The target is a bacterial rubredoxin: MAHPEEMYRCQTVNCGYVYDPDRGDRKGKIPKGTAFEDLPDDWKCPICGASKKAFRPLAGPGSVG

The starting binder is a nanobody of 121 residues: QVQLVESGGGLVQAGGSLRLSCAASGFTFSRGLFRWYRQAPGKEREWVAAIDVRYGSTYYADSVKGRFTISRDNAKNTVYLQMNSLKPEDTAVYYCNVIDYDYDYYAREYWGQGTQVTVSA

Modelled complex:
Amino acid sequence: MAHPEEMYRCQTVNCGYVYDPDRGDRKGKIPKGTAFEDLPDDWKCPICGASKKAFRPLAGPGSVG
Amino acid sequence: QVQLVESGGGLVQAGGSLRLSCAASGFTFSRGLFRWYRQAPGKEREWVAAIDVRYGSTYYADSVKGRFTISRDNAKNTVYLQMNSLKPEDTAVYYCNVIDYDYDYYAREYWGQGTQVTVSA
């Protein structure tokens, strides 16, 4: 499991999917070790389809809603 | 039902110390990330600190590094924020928050009601 500043949670109401770089995203063809910042701009939340803009890190200045 | 209850806020002079507590109930304390946020009047909420419940790793905003310490009491399901060398700009309502993650790729988020910290010049 990655550090919380490297993990991102979908902020869409009733979603809450967590992107973990150590897991990647099998559905989206994202290999393990891919930082959230390096995800394609058109990558979508595998659960609800939200864009990267709906995500915030679990820790750090950007984690504020 | 998850509940977070903050306590320990109050009025303190600049240079003083306070310890905030966040008592948690209603979830498994074996994983998750506890976070402290604060919001001063007329300002946006800001992140202050975090602790990973499983590994004990701690994380701090630059503005509080070296002055604030987040910790956990395993026996009490409680997270603390020790605030030293307090400054008037630390005046805010402090909120405890938990992300309960690694739950089939989902994380639930819970907030406390907040506790007021006021630091006088």

The site takes in the target's N-terminal stretch from Met1 to Pro4, the strands carrying Arg9 and Gly16 to Val18, and the C-terminal tail from Leu58 onward. The nanobody's CDR3 loop lies along the strands, while CDR1, CDR2 and part of the framework meet the two ends of the target chain. Residues are numbered sequentially along each chain, without an antibody numbering scheme.

Nothing here has been tested at the bench: both the structures and the effects on binding are computed. Each round edits the reference, meaning the best binder so far.

## Round 1: Arg54 and Ala107

Do p.Arg54Trp and p.Ala107Gln together reduce affinity? Arg54, in CDR2, only grazes target Met1. Ala107, in CDR3, hydrogen-bonds through its backbone to target Arg9 and the backbone of Gly16.

Yes, predicted affinity falls steeply, and the starting design remains the reference. The variant has no reliable modelled placement on the target. Glutamine may crowd a close backbone pairing, but the bulky tryptophan could also be responsible.

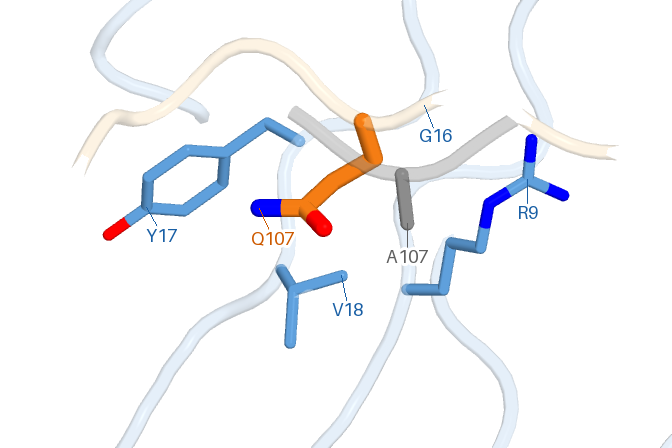
The p.Ala107Gln edit near target Arg9, Gly16, Tyr17 and Val18, with the old side chain in gray, the new one in orange and target residues in blue. Each close-up shows one of several predicted models, with close polar atoms joined by dashes; the discussion ignores those that don't recur across predictions.

## Round 2: Ile99 and Tyr101

Is the variant with p.Ile99Leu and p.Tyr101Leu better, worse or tied? In CDR3, Ile99 rests against target Leu58, and Tyr101 against target Met1.

It is predicted to be far better, and both edits enter the reference. Leu99 touches target Arg9 as well as Leu58, while Leu101 keeps Met1 and adds Leu58. The binder's Arg35 and Tyr37 also reach target Gly65. Closer hydrophobic packing around Leu58 is a plausible reason, though this round cannot divide the credit.

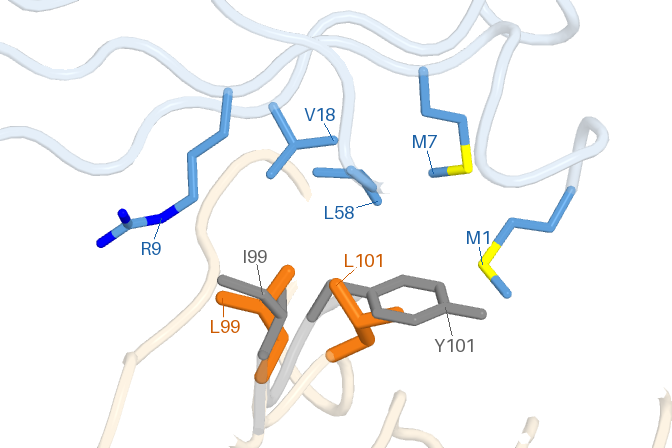
The p.Ile99Leu and p.Tyr101Leu edits with target Met1, Met7, Arg9, Val18 and Leu58.

## Round 3: Arg35 and Tyr59

Would a colleague be right to expect weaker binding from p.Arg35Tyr with p.Tyr59His? Arg35, in CDR1, hydrogen-bonds to the backbone of target Leu58 and touches Gly65. Tyr59, in CDR2, lies against target His3 and Pro4.

Yes, modelled binding is much weaker, and the pair is dropped. Tyr35 keeps the bond to Leu58, but His59 trades its partners for target Ala59, and the binder's Tyr37 loses contacts with target Ser63 and Gly65. The grip on both ends of the target seems disturbed, and either edit could contribute.

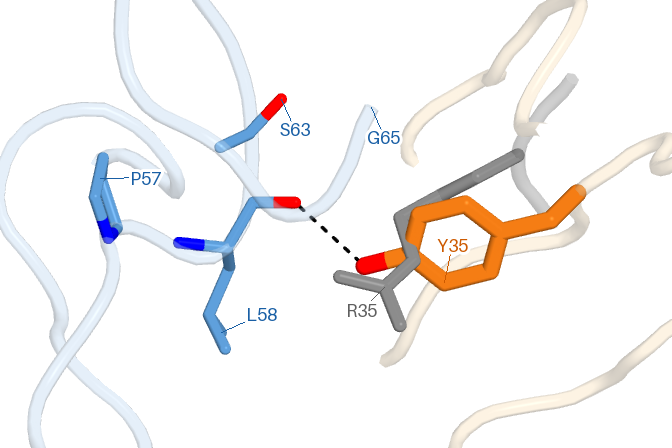
The p.Arg35Tyr edit with target Pro57, Leu58, Ser63 and Gly65.

## Round 4: Tyr105 and Glu109

Are p.Tyr105Ala and p.Glu109Asp, both in CDR3, an improvement or a regression? Tyr105 leans on target Tyr17 and Arg23 and pairs its backbone with Val18. Glu109 forms a salt bridge with target Arg9 and touches Gly65.

The prediction is a regression, so the reference stands. The backbone pairing and salt bridge survive, but Ala105 no longer reaches Arg23, and Asp109 misses Gly65. The binder's Arg35 also ends up near target Arg9, a like charge. Lost packing and repulsion may both play a part.

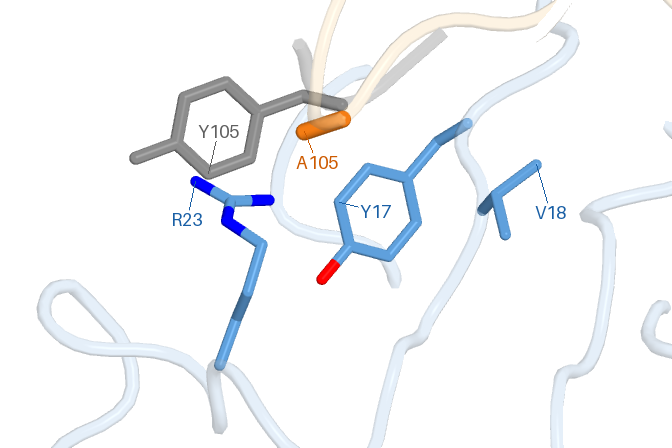
The p.Tyr105Ala edit with target Tyr17, Val18 and Arg23.

## Round 5: Tyr106

How should p.Tyr106Ile rank against the reference? This CDR3 tyrosine currently sits against target Gly16.

It ranks above the reference in predicted binding and takes its place. Ile106 touches both Gly16 and Tyr17 of the target. Isoleucine branches at its beta carbon and favors an extended backbone, which may suit a position flanked by two residues that pair with the target's strand.

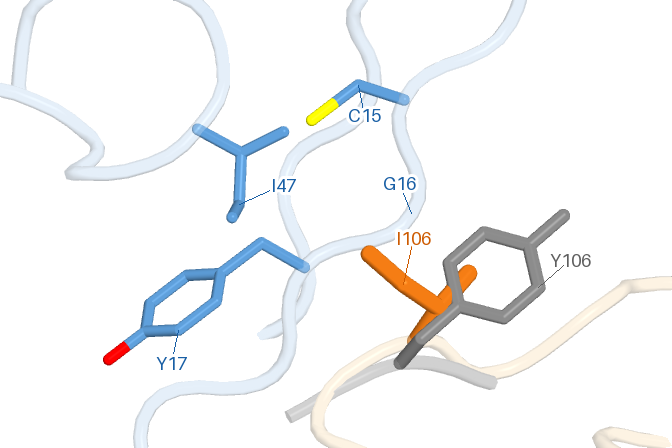
The p.Tyr106Ile edit with target Cys15, Gly16, Tyr17 and Ile47.

## Round 6: Asp52

Would p.Asp52Val change how the binder holds the target? Asp52, in CDR2, has no lasting contact with it.

Yes, binding is predicted to be stronger, and Val52 is carried forward. The valine settles against target Pro4, which the binder's Leu33 and Tyr59 also touch. A small nonpolar side chain probably suits the proline ring better than a carboxylate that prefers water.

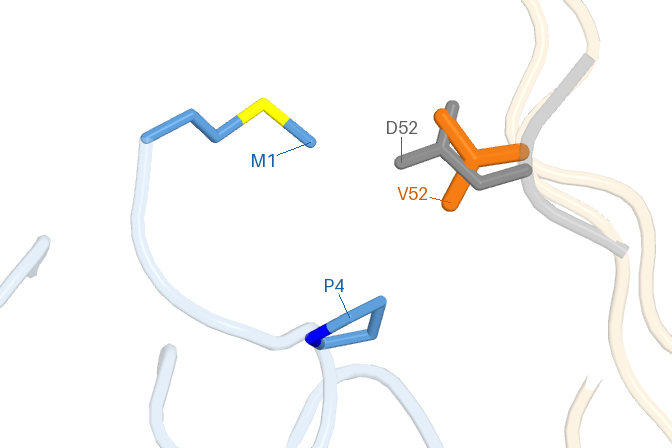
The p.Asp52Val edit with target Met1 and Pro4.

## Round 7: Leu99

Does p.Leu99Ala reduce affinity? Leu99 spans target Arg9 and Leu58.

Yes, computed affinity decreases, and the leucine stays. Ala99 holds on to neither partner, and the framework contacts along the target's tail rearrange. A lone methyl group is probably too short to fill this space.

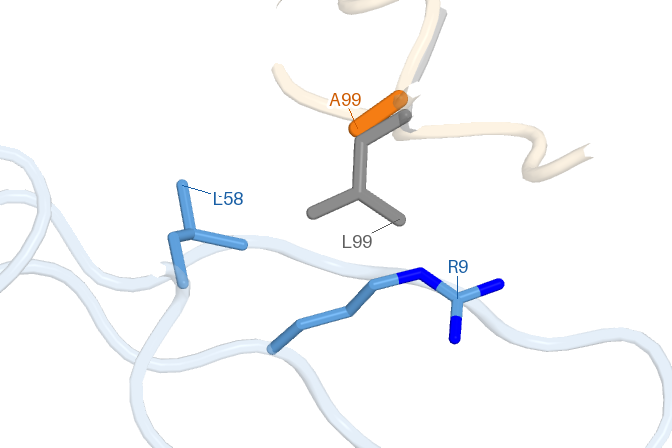
The p.Leu99Ala edit with target Arg9 and Leu58.

## Round 8: Ile106

With Val52 in place, is p.Ile106Tyr better, worse or a tie? Ile106 contacts target Gly16 and Tyr17.

It is worse in the prediction, so Ile106 is retained. Tyrosine touches only Gly16, and the binder's Leu101 and Tyr105 lose their packing against target Val18. This agrees with round 5 and suggests that isoleucine helps seat the surrounding loop.

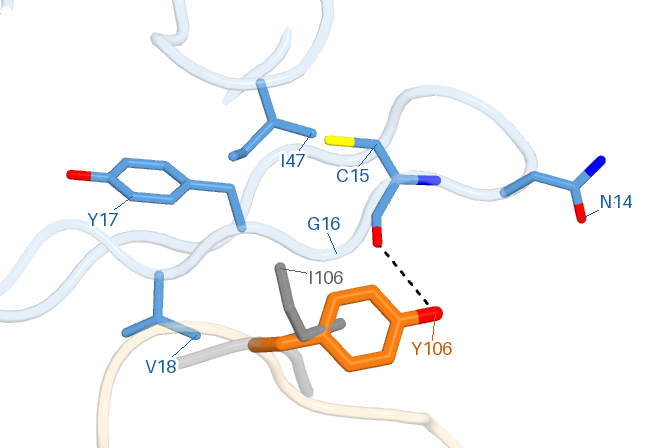
The p.Ile106Tyr edit with target Asn14 through Val18 and Ile47.

## Round 9: Arg35 and Ile106

Is it true that p.Arg35Ala with p.Ile106Arg binds more poorly? Arg35 bonds to the backbone of target Leu58, and Ile106 covers target Gly16 and Tyr17.

Yes, binding is expected to weaken, and neither edit is kept. Ala35 falls out of contact. Arg106 keeps Gly16 and gains a hydrogen bond to the backbone of target Asn14, but gives up Tyr17. The new bond apparently cannot offset the losses, whose separate costs are unknown.

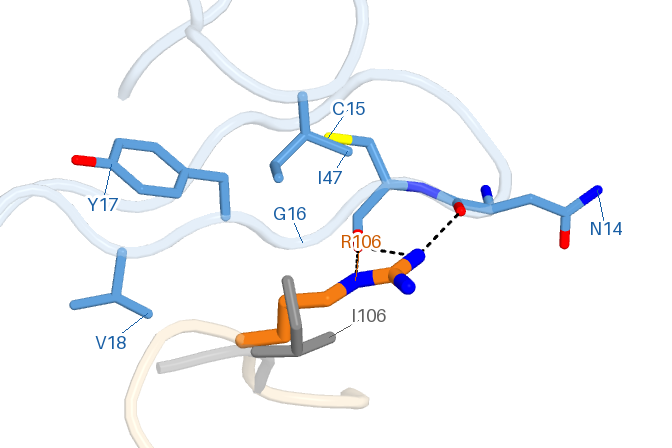
The p.Ile106Arg edit with target Asn14 through Val18 and Ile47.

## Round 10: Arg35 and Ile106 again

Do p.Arg35Tyr and p.Ile106Leu make an improvement or a regression? They replace the arginine bonded to target Leu58 and the isoleucine lying on target Gly16 and Tyr17.

They make a large predicted regression, leaving the reference unchanged. No trustworthy bound arrangement emerges, so contacts offer no explanation. Tyr35 also features in round 3's steep decline, which makes it a suspect without clearing Leu106.

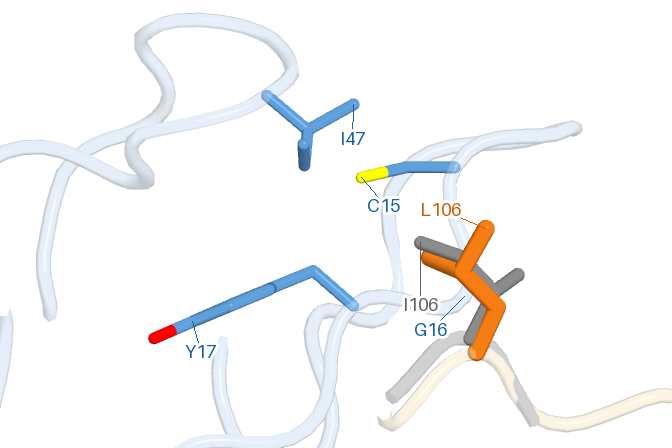
The p.Ile106Leu edit with target Cys15, Gly16, Tyr17 and Ile47.

## Round 11: Val52

Where does p.Val52Lys rank? Val52 sits against target Pro4.

Its modelled binding ranks far below the reference, which keeps its valine. Lys52 touches target Met7 and forms salt bridges with Asp20 and Asp22, but the whole binder shifts. Its Leu33 and Tyr59 leave target Pro4, and its Tyr37 loses a bond to target Ser63. The salt bridges appear to come at the expense of the original fit.

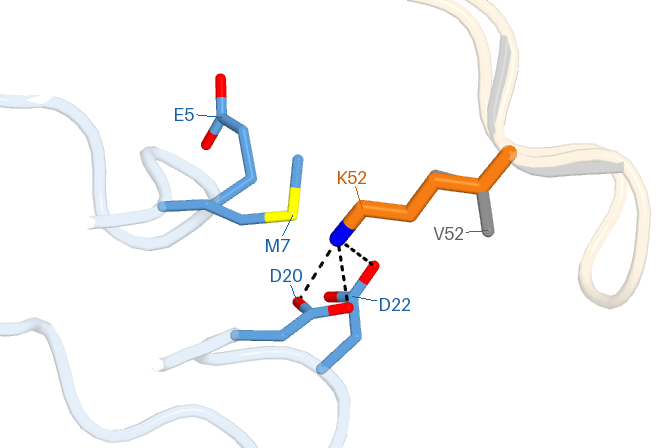
The p.Val52Lys edit with target Glu5, Met7, Asp20 and Asp22, with the old binder overlaid on the new pose.

## Round 12: Leu101 and Arg108

Would p.Leu101Phe with p.Arg108Asp bind any differently? In the current reference, Leu101 rests on target Val18, and Arg108, also in CDR3, just brushes target Arg9.

No, predicted binding is essentially the same, and the reference stays. Phe101 touches target Val18 and Leu58, while the binder's Tyr105 gains target Tyr17 but loses its Val18 packing and a bond to Asp20. Asp108 remains peripheral despite the reversed charge. Both positions may be tolerant, or their effects may cancel.

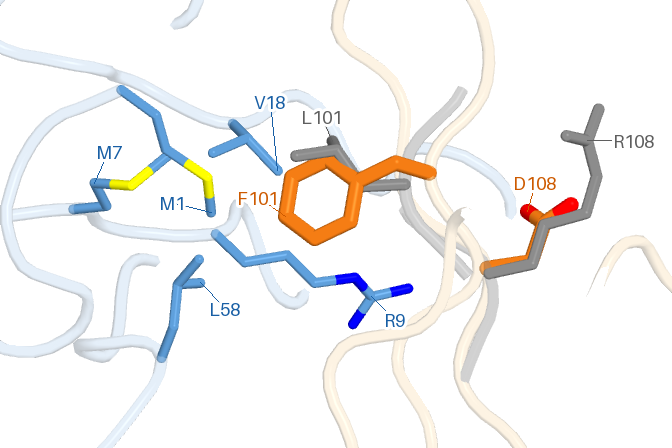
The p.Leu101Phe and p.Arg108Asp edits with target Met1, Met7, Arg9, Val18 and Leu58.

## Round 13: Arg35

Does p.Arg35Glu lower affinity? The arginine donates a hydrogen bond to the backbone of target Leu58.

Yes, predicted affinity drops sharply, and Arg35 stays. Glu35 merely touches target Ala59, and the binder's Tyr37 loses part of its hold on target Ser63. A carboxylate cannot donate to a backbone carbonyl and may be repelled by it. The bond is unlikely to be the whole story, since round 3's Tyr35 variant keeps it and still fares badly.

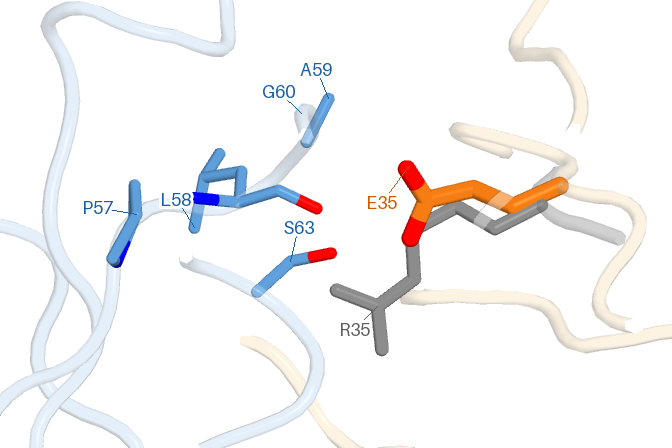
The p.Arg35Glu edit with target Pro57, Leu58, Ala59, Gly60 and Ser63.

## Round 14: Leu101 and Ile106

Is p.Leu101Tyr with p.Ile106Tyr better, worse or tied? Leu101 meets target Val18, and Ile106 meets target Gly16 and Tyr17.

The computed result is worse, so both edits are set aside. Tyr101 touches target Met7 and Val18, and Tyr106 touches target Tyr17 and Ile47. Between them, the binder's Tyr105 loses its side-chain hold on target Val18 and Asp20. Tyr106 alone produces a similar decline in round 8, so Tyr101 need not be the cause.

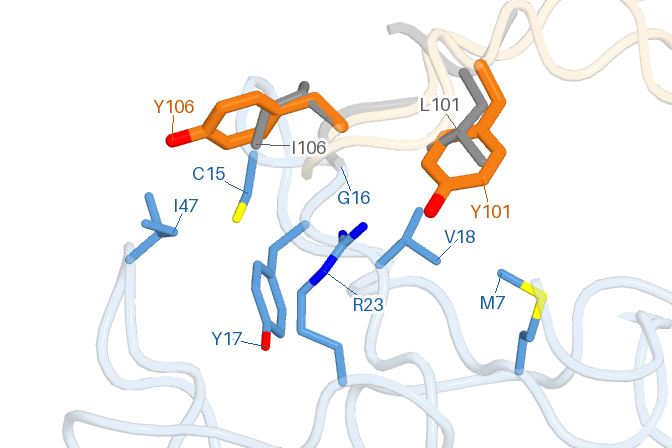
The p.Leu101Tyr and p.Ile106Tyr edits with target Met7, Cys15 through Val18, Arg23 and Ile47.

## Round 15: Leu99 again

Would a colleague be right that p.Leu99Val weakens binding? Leu99 lies against target Arg9 and Leu58.

Yes, binding is predicted to be much weaker, and Leu99 remains. Valine only skims Leu58, and the binder's Leu101 and Tyr105 stop resting on target Val18. Size alone cannot explain this, because the smaller alanine costs less. Branching close to the backbone may be awkward here.

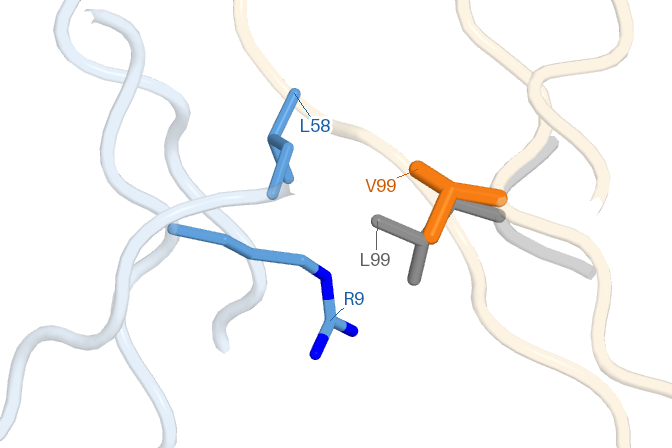
The p.Leu99Val edit with target Arg9 and Leu58.

## Round 16: Leu99 and Ile106

Is p.Leu99Ile with p.Ile106Tyr an improvement or a regression? Leu99 bridges target Arg9 and Leu58, while Ile106 touches target Gly16 and Tyr17.

It is a large regression in modelled binding, and the reference holds. Ile99 keeps Arg9 but misses Leu58, and Tyr106 moves to target Cys15 and Ile47. The decline exceeds that of Tyr106 alone, suggesting that isoleucine, beta-branched like valine, fits position 99 poorly.

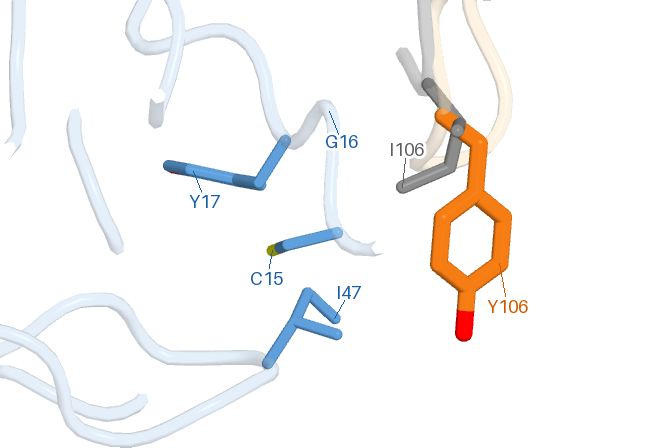
The p.Ile106Tyr edit with target Cys15, Gly16, Tyr17 and Ile47.

## What this target wants

The best design overall is the reference set in round 6, carrying p.Asp52Val, p.Ile99Leu, p.Tyr101Leu and p.Tyr106Ile. Its interface is modelled with confidence, and it is predicted to bind far better than the starting nanobody.

Its sequence is: QVQLVESGGGLVQAGGSLRLSCAASGFTFSRGLFRWYRQAPGKEREWVAAIVVRYGSTYYADSVKGRFTISRDNAKNTVYLQMNSLKPEDTAVYYCNVLDLDYDYIAREYWGQGTQVTVSA

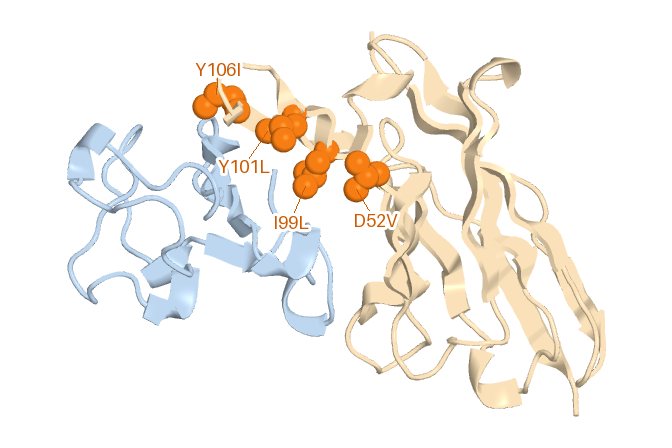
The final complex, with the target in pale blue, the binder in pale orange and the side chains that differ from the start as orange spheres.

The predictions favor well-fitted nonpolar side chains at three binder positions: leucine at 99 to span target Arg9 and Leu58, isoleucine at 106 over target Gly16 and Tyr17, and valine at 52 against target Pro4. Position 101 looks more forgiving, with leucine or possibly phenylalanine beside target Val18.

They also favor keeping the binder's polar anchors. Arg35 bonds to the backbone of target Leu58, Tyr105 and Ala107 pair with the target's strand, and Glu109 meets target Arg9, although of these only Arg35 is edited on its own. The binder's Leu33 and Tyr59 help enclose target Pro4, and its Tyr37 and Trp47 hold the target's tail, but their individual contributions are untested.

The predictions argue against a charge at 52, short or beta-branched residues at 99, tyrosine at 106, and glutamate or probably tyrosine at 35. On this surface, a new salt bridge or hydrogen bond appears to be a poor trade when the existing fit is lost.